Substitutions in a minibinder against a blue copper protein

The target is a blue (type 1) copper domain-containing protein from Verrucomicrobiota.

Target sequence: MKKLAAITALAVFATFASAQDAEVAAIELKPHASNPLGYDKTDLSVKAGQKVKLTLNNTGSIAPQPHNFILIKPGKDQAVGAQANAMMTDPQAMAKSYIPDASKEDIIANTKLVMPNATETIEFTAPAEAGDYPFMCTFPGHWLLMKGVMHVTK

Starting binder sequence: DEELKELAEEIIEEFEEAIEEVEERIKEVEDEEEREKIEEALQMMEALKIQVKNALKFYDYYYKKKGKPYYRRIYRNYMRFIKRQFMKIYDEV

Here is the predicted structure of the unmutated complex.
């Protein structure tokens, strides 16, 4: 009878260990191989609350240039894009990685500006609310063409 | 480089003329759906004009000192790519 109780406790621990070892979403983004104004992926999929390890690998473009990755709250992409356009006359834009200060409350996660042939990895927790979360590059003139959606599902 | 600068200036001038033409045309457009399409096209055309400036600026900042024909050819080809994309959008409006 005592060995049976120990086996039951072990099974409970194994169940908890399995639930606590939820897989990290490992994502790599690159410039599109033949379109210098695009990412290689425009649709990303993660679970709500999932840990995400996102790498922006700025290699392989036919026209090397700086890029970033900015994950945005639903419905805020036009407003962030407008602020990104405004940064073209900001003498501090490069030091800010072309991330608009006025948009910080709408930004969920971001890289810095990743120079050609460089790589940056960020870690964040996916939003708890399911939905479609736009992402974009805010280097001048990119956001209308270099964008996508992170699909967050329960 | 002087060659890339002259090319960029030529393309930007062509883009500015095309943008002005479309900006005048939209004033006479009464259909809301058509106006919205033209407004989106104008935003893309302005973004592509910015890319010509970016191509020259980044080449000057990062690759000009290397002096290699390879990098000059890359950014010349990129400017021509930008022009093709611009003309596709322009031809639709």
């Amino acid at each position: 009878m005592k060995k049976l109780a120990a086996i039951t406790a072990l099974a409970v621990f194994a169940t908890f260990a399995s639930a606590q070892d939820a897989e990290v979403a490992a994502i790599e983004l690159k410039p599109h191989a033949s379109n210098p104004l695009g990412y290689d992926k425009t649709d990303l999929s993660v679970k709500a609350g999932q840990k995400v390890k996102l790498t922006l690998n700025n290699t392989g473009s036919i026209a090397p240039q700086p890029h970033n990755f900015i994950l945005i709250k639903p419905g805020k992409d036009q407003a962030v894009g407008a602020q990104a356009n405004a940064m073209m006359t900001d003498p501090q834009a490069m030091a800010k990685s072309y991330i608009p200060d006025a948009s910080k409350e709408d930004i969920i996660a971001n890289t810095k500006l990743v120079m050609p042939n460089a790589t940056e990895t960020i870690e964040f927790t996916a939003p708890a609310e399911a939905g479609d979360y736009p992402f974009m590059c805010t280097f001048p003139g990119h956001w209308l063409l270099m964008k996508g959606v992170m699909h967050v599902t329960k | 480089d002087e060659e890339l600068k002259e090319l960029a200036e030529e393309i930007i001038e062509e883009f500015e003329e095309a943008i002005e033409e479309v900006e005048e045309r939209i004033k006479e457009v009464e259909d809301e759906e058509e106006r919205e399409k033209i407004e989106e096209a104008l935003q893309m055309m302005e973004a592509l004009k910015i890319q010509v400036k970016n191509a020259l600026k980044f080449y000057d900042y990062y690759y000009k000192k290397k002096g290699k024909p390879y990098y000059r050819r890359i950014y010349r080809n990129y400017m021509r790519f930008i022009k093709r994309q611009f003309m596709k959008i322009y031809d639709e409006v």

All structures and outcomes described here are computed predictions, and none comes from an experiment.

Mutant 1. What follows from Y to I at position 71, in helix 3 of the starting binder? Prediction: the substitution is strongly deleterious. Neither residue holds a steady contact with the target. Elsewhere, binder F81 gains target L37 and binder I50 loses target G141. These shifts do not readily explain so large an effect, though the tyrosine may support the binder's own fold. The starting sequence remains the working design.

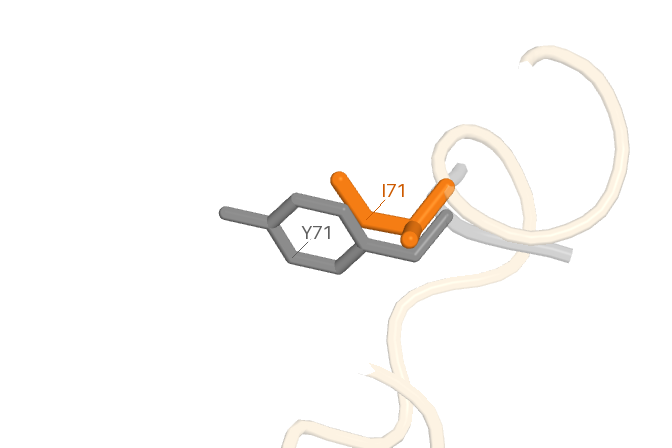
Y to I at position 71, with the old side chain gray and the new one orange; target residues, blue in these close-ups, are too distant to appear here. Dashes in these pictures mark polar contacts in a single prediction; some don't hold up in repeat predictions, and the text doesn't count them.

Mutant 2. How does Y to T at position 78, also in helix 3, affect the design? Prediction: binding is much weaker. The tyrosine rests against target P36 and A63 and hydrogen-bonds to target Q65. With threonine, the binder cannot be placed reliably, so its new contacts are unknown. A short side chain probably cannot both cover this loop surface and reach Q65. Y78 stays.

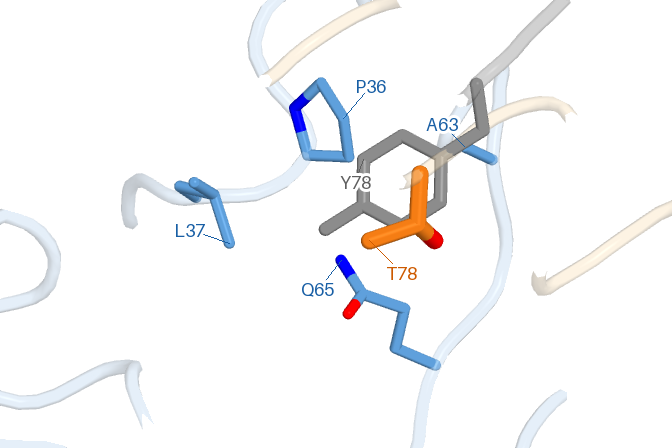
Y to T at position 78, with target P36, L37, A63 and Q65.

Mutant 3. What is the effect of I to K at position 74, in helix 3? Prediction: it is highly deleterious. The isoleucine only grazes target I62, A63 and P64, while the lysine lies against I62. Binder F81 gains target L37, but binder Q51 loses its hydrogen bond to the target's P140 backbone. A positive charge may be poorly suited to this nonpolar loop. I74 is retained.

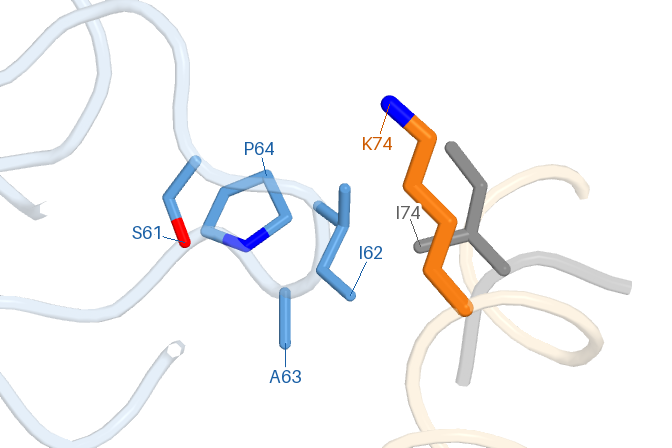
I to K at position 74, with target S61, I62, A63 and P64.

Mutant 4. How does the binder fare with I to E at position 50, in helix 2? Prediction: binding is weaker. The isoleucine fits against target M88, P140 and G141, and the glutamate keeps only M88. Binder Q51 again loses its bond to the P140 backbone, while binder F81 gains target L37. A carboxylate is costly to strip of water, and this largely nonpolar patch probably offers little in return. I50 stays.

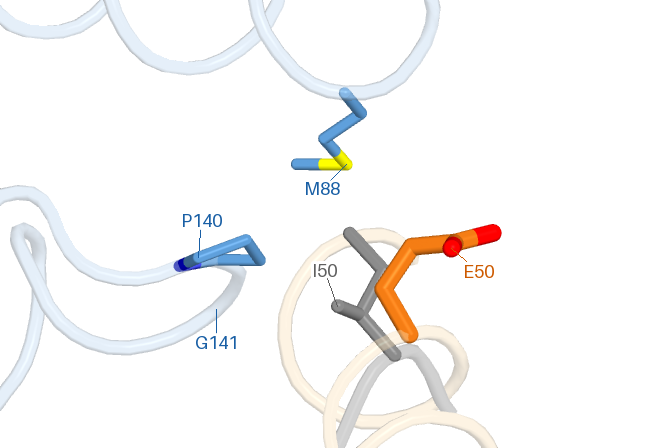
I to E at position 50, with target M88, P140 and G141.

Mutant 5. What comes of K to R at position 57, in helix 2? Prediction: the substitution is beneficial. The lysine just brushes target Y98, and the arginine makes no steady contact in this mutant, so the contacts do not explain the gain. Both side chains are positive, though arginine offers a broader group for hydrogen bonding. R57 enters the working design.

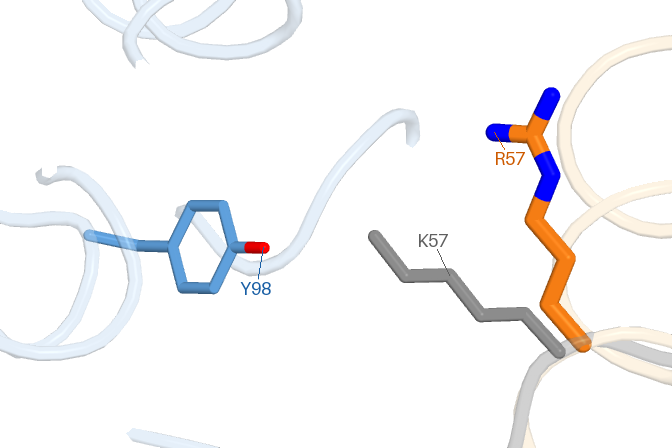
K to R at position 57, with target Y98.

Mutant 6. What does A to N at position 47, in helix 2, do? Prediction: binding is stronger. The alanine scarcely reaches target G141 and L144. Asparagine packs against both and hydrogen-bonds to target N85 and W143. Nearby, binder Q43 gains a hydrogen bond to target Q78 and contact with L144, and binder I50 reaches target N85. In exchange, binder L48 loses target L145, and binder Q51 loses target L37 and its bond to the P140 backbone. A compact polar side chain seems to use bonding partners that a methyl group cannot. N47 joins R57 in the working design.

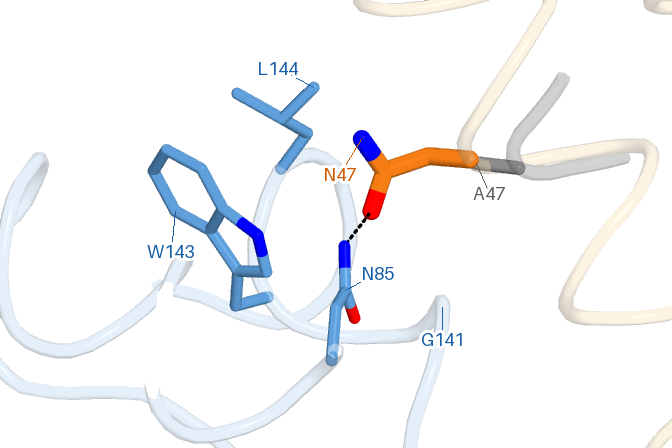
A to N at position 47, with target N85, G141, W143 and L144.

Mutant 7. What happens with Q to L at position 85, in the binder's helix 3? Prediction: the effect is strongly deleterious. The glutamine sits against target L37, whereas the leucine leaves it and only skims target L145. Binder Q51 gains target L37 and a hydrogen bond to H142, but binder N54 and F58 lose their packing with target P140 and M115, respectively. The branched side chain may alter how the binder sits, despite its nonpolar character. Binder Q85 is kept.

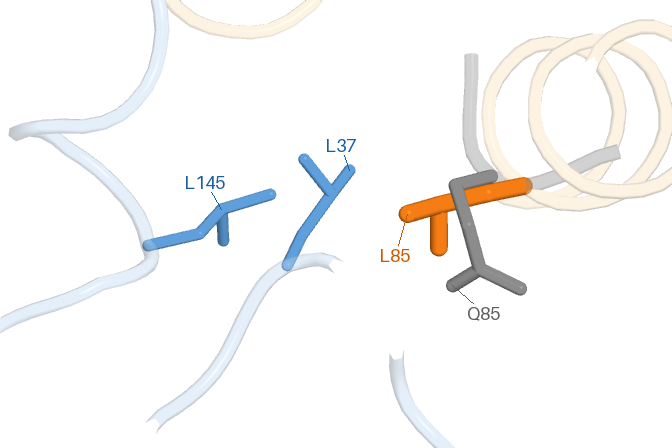
Q to L at binder position 85, with target L37 and L145.

Mutant 8. How does F to M at position 81, in helix 3, compare with the working design? Prediction: binding is weaker. The phenylalanine covers target N35, P36 and L37, while methionine keeps P36 and turns toward I62. Binder Y78 loses target L37 and its hydrogen bond to Q65, which binder Y75 now engages, and binder Y63 loses target P116. The flat, rigid ring probably fits this loop and supports Y78 better than a flexible chain does. F81 stays.

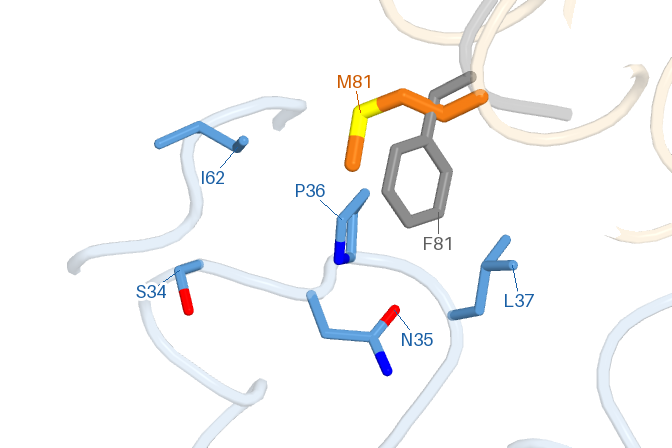
F to M at position 81, with target S34, N35, P36, L37 and I62.

Mutant 9. What results from A to V at position 55, in helix 2? Prediction: binding is far weaker. Neither residue makes a lasting contact with the target. Yet binder N54 loses its packing on target P140, binder Y63 loses target P116, and binder Y78 loses its bond to target Q65. Valine is bulkier and less favorable in a helix than alanine, so it may displace the residues that form the interface. A55 is retained.

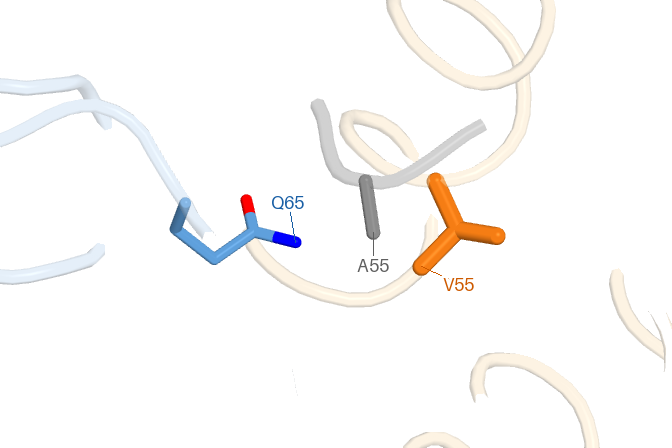
A to V at position 55, with target Q65.

Mutant 10. What is the outcome of N to Q at position 47, which lengthens the side chain by a methylene? Prediction: the substitution is deleterious. Glutamine keeps the bond to target N85 and the packing on G141 and L144, but bonds to the H142 backbone in place of W143. Binder Q43 loses its bond to target Q78, binder I50 loses target N85, and binder Q51 loses its packing on H142. Binder L48 and Q51 regain the contacts they gave up in mutant 6. The extra length may shift the helix away from its preferred seating. N47 stays.

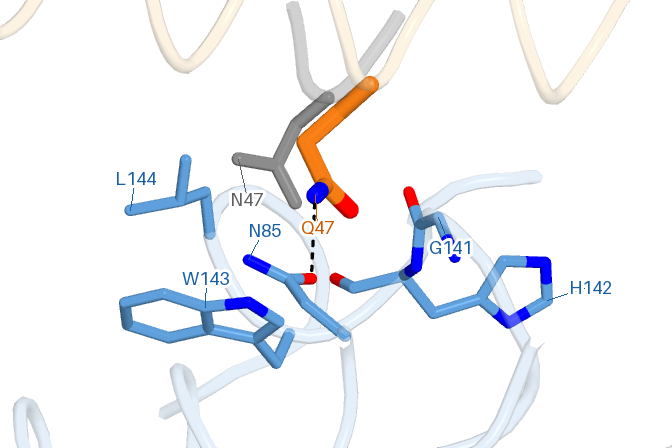
N to Q at position 47, with target N85, G141, H142, W143 and L144.

Mutant 11. How does N to M at position 54, in helix 2, turn out? Prediction: it is beneficial. The asparagine touches target M88, F139 and P140 and hydrogen-bonds to the P140 backbone. Methionine gives up that bond, keeps the packing and extends to target Y98. A flexible nonpolar chain probably suits this hydrophobic, aromatic patch well enough to outweigh the lost bond. M54 is carried forward with N47 and R57.

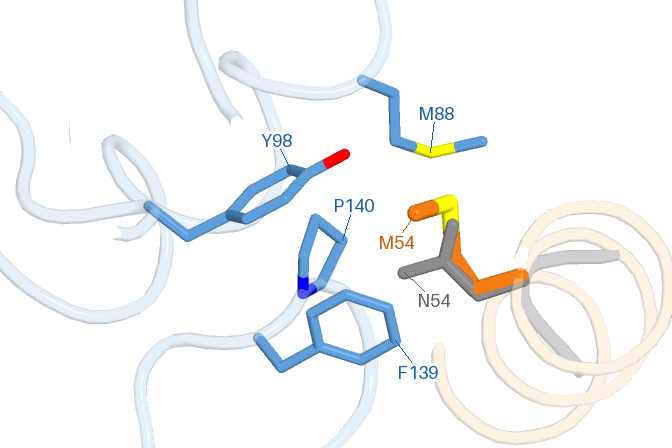
N to M at position 54, with target M88, Y98, F139 and P140.

Mutant 12. What follows from D to N at position 60, in helix 2? Prediction: the substitution is neutral. Neither side chain engages the target steadily. Removing the negative charge while keeping the shape appears to matter little here. The working design keeps D60.

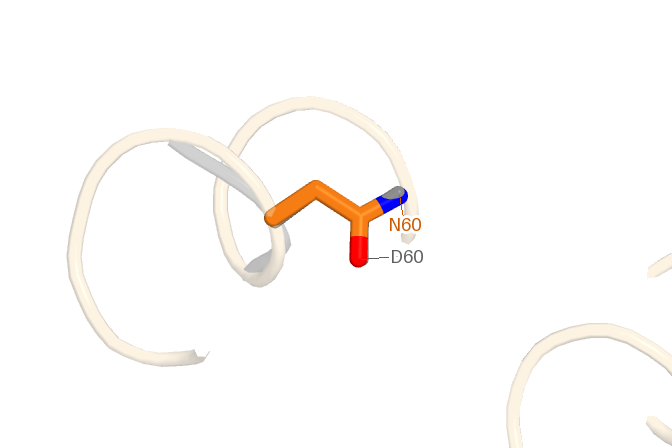
D to N at position 60, with no target residue near enough to be drawn.

Mutant 13. What is the effect of N to S at position 47? Prediction: binding is about the same. Serine replaces the asparagine's packing and its bonds to target N85 and W143 with a hydrogen bond to the target's G141 backbone. Binder Q43 loses target W143, and binder Q85 loses target L37. Taken with the alanine and glutamine results, this suggests that the site favors a short hydrogen-bonding side chain without requiring a particular partner. N47 is retained.

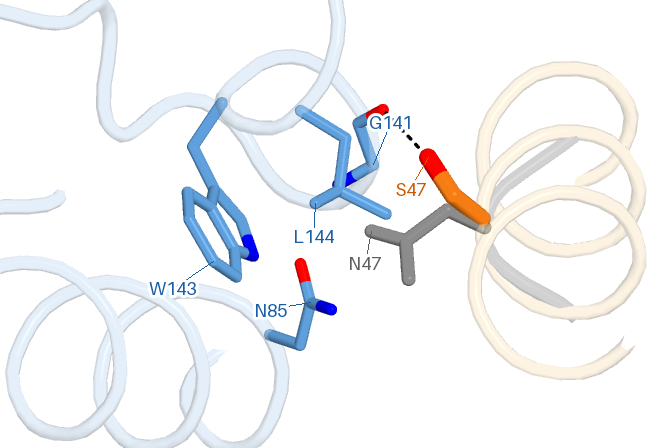
N to S at position 47, with target N85, G141, W143 and L144.

Mutant 14. How does M to Q at position 44, in helix 2, affect the design? Prediction: it is neutral. The methionine lies against target L144 and L145, whereas glutamine only grazes L144. Elsewhere, binder I74 gains target A63. The methionine's packing either contributes little or is offset by that gain. M44 stays.

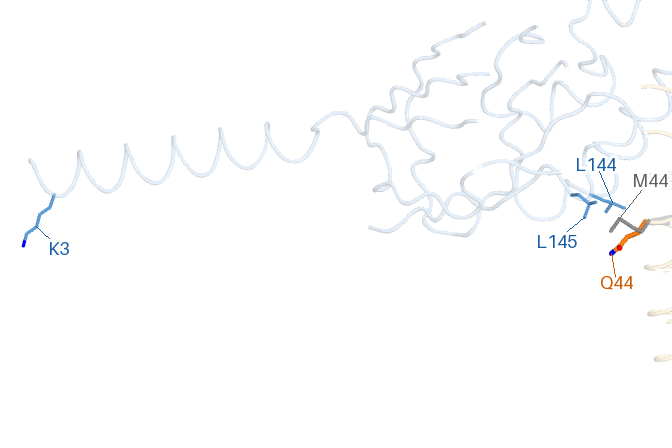
M to Q at position 44, with target K3, L144 and L145.

Mutant 15. What comes of I to Q at position 74, in helix 3? Prediction: binding is essentially unchanged. The isoleucine's glancing contacts with target I62, A63 and P64 give way to glutamine packing against P64. Since an uncharged polar residue is tolerated, the lysine's penalty in mutant 3 more plausibly comes from its charge or length than from the loss of isoleucine. I74 is kept.

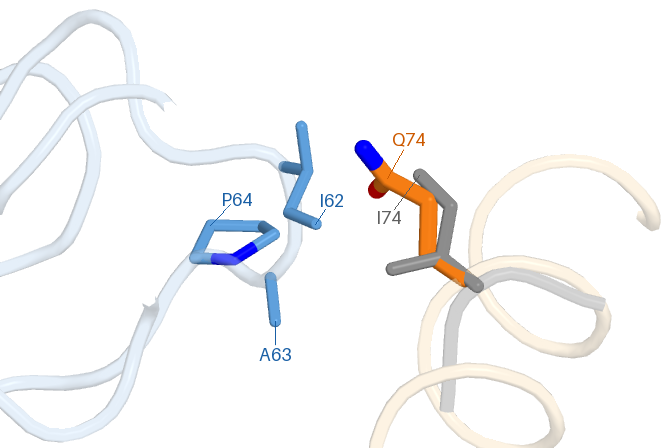
I to Q at position 74, with target I62, A63 and P64.

The best design overall is mutant 11, which carries K to R at position 57, A to N at position 47 and N to M at position 54. Its predicted binding is much stronger than the starting binder's, and its interface is modelled with confidence.

Final binder sequence: DEELKELAEEIIEEFEEAIEEVEERIKEVEDEEEREKIEEALQMMENLKIQVKMALRFYDYYYKKKGKPYYRRIYRNYMRFIKRQFMKIYDEV

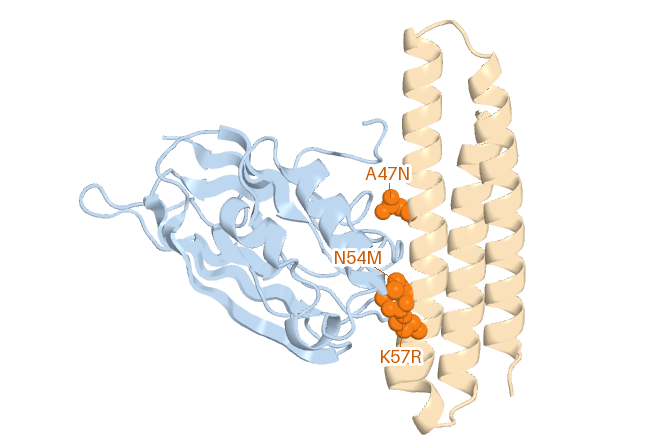
The whole final complex, with the target pale blue, the binder pale orange and the side chains that differ from the start as orange spheres.

The predictions favor a binder whose helix 2 brings nonpolar side chains to the target surface around M88, Y98, F139, P140 and G141, with isoleucine at position 50 and methionine at 54. Beside that patch, position 47 suits a short hydrogen-bonding residue, asparagine or serine. Arginine is preferred to lysine at 57 and bonds to the target's M88 backbone in the final model, though that bond is not shown to cause the gain. Binder Q43, Q51, F58 and Y61 to Y63 also contact the target, but their preferences are untested.

On helix 3, the predictions favor aromatic Y78 and F81 against the target's loop around P36 and L37, with Y78 also bonding to target Q65 and binder Q85 resting on L37. Binder A55 and Y71 appear worth preserving despite having no steady target contact, while positions 44, 60 and 74 tolerate the uncharged polar residues tried. They weigh against glutamate at 50, lysine at 74, the longer glutamine at 47, added bulk at 55, leucine at 85 and loss of the rings at 71, 78 or 81.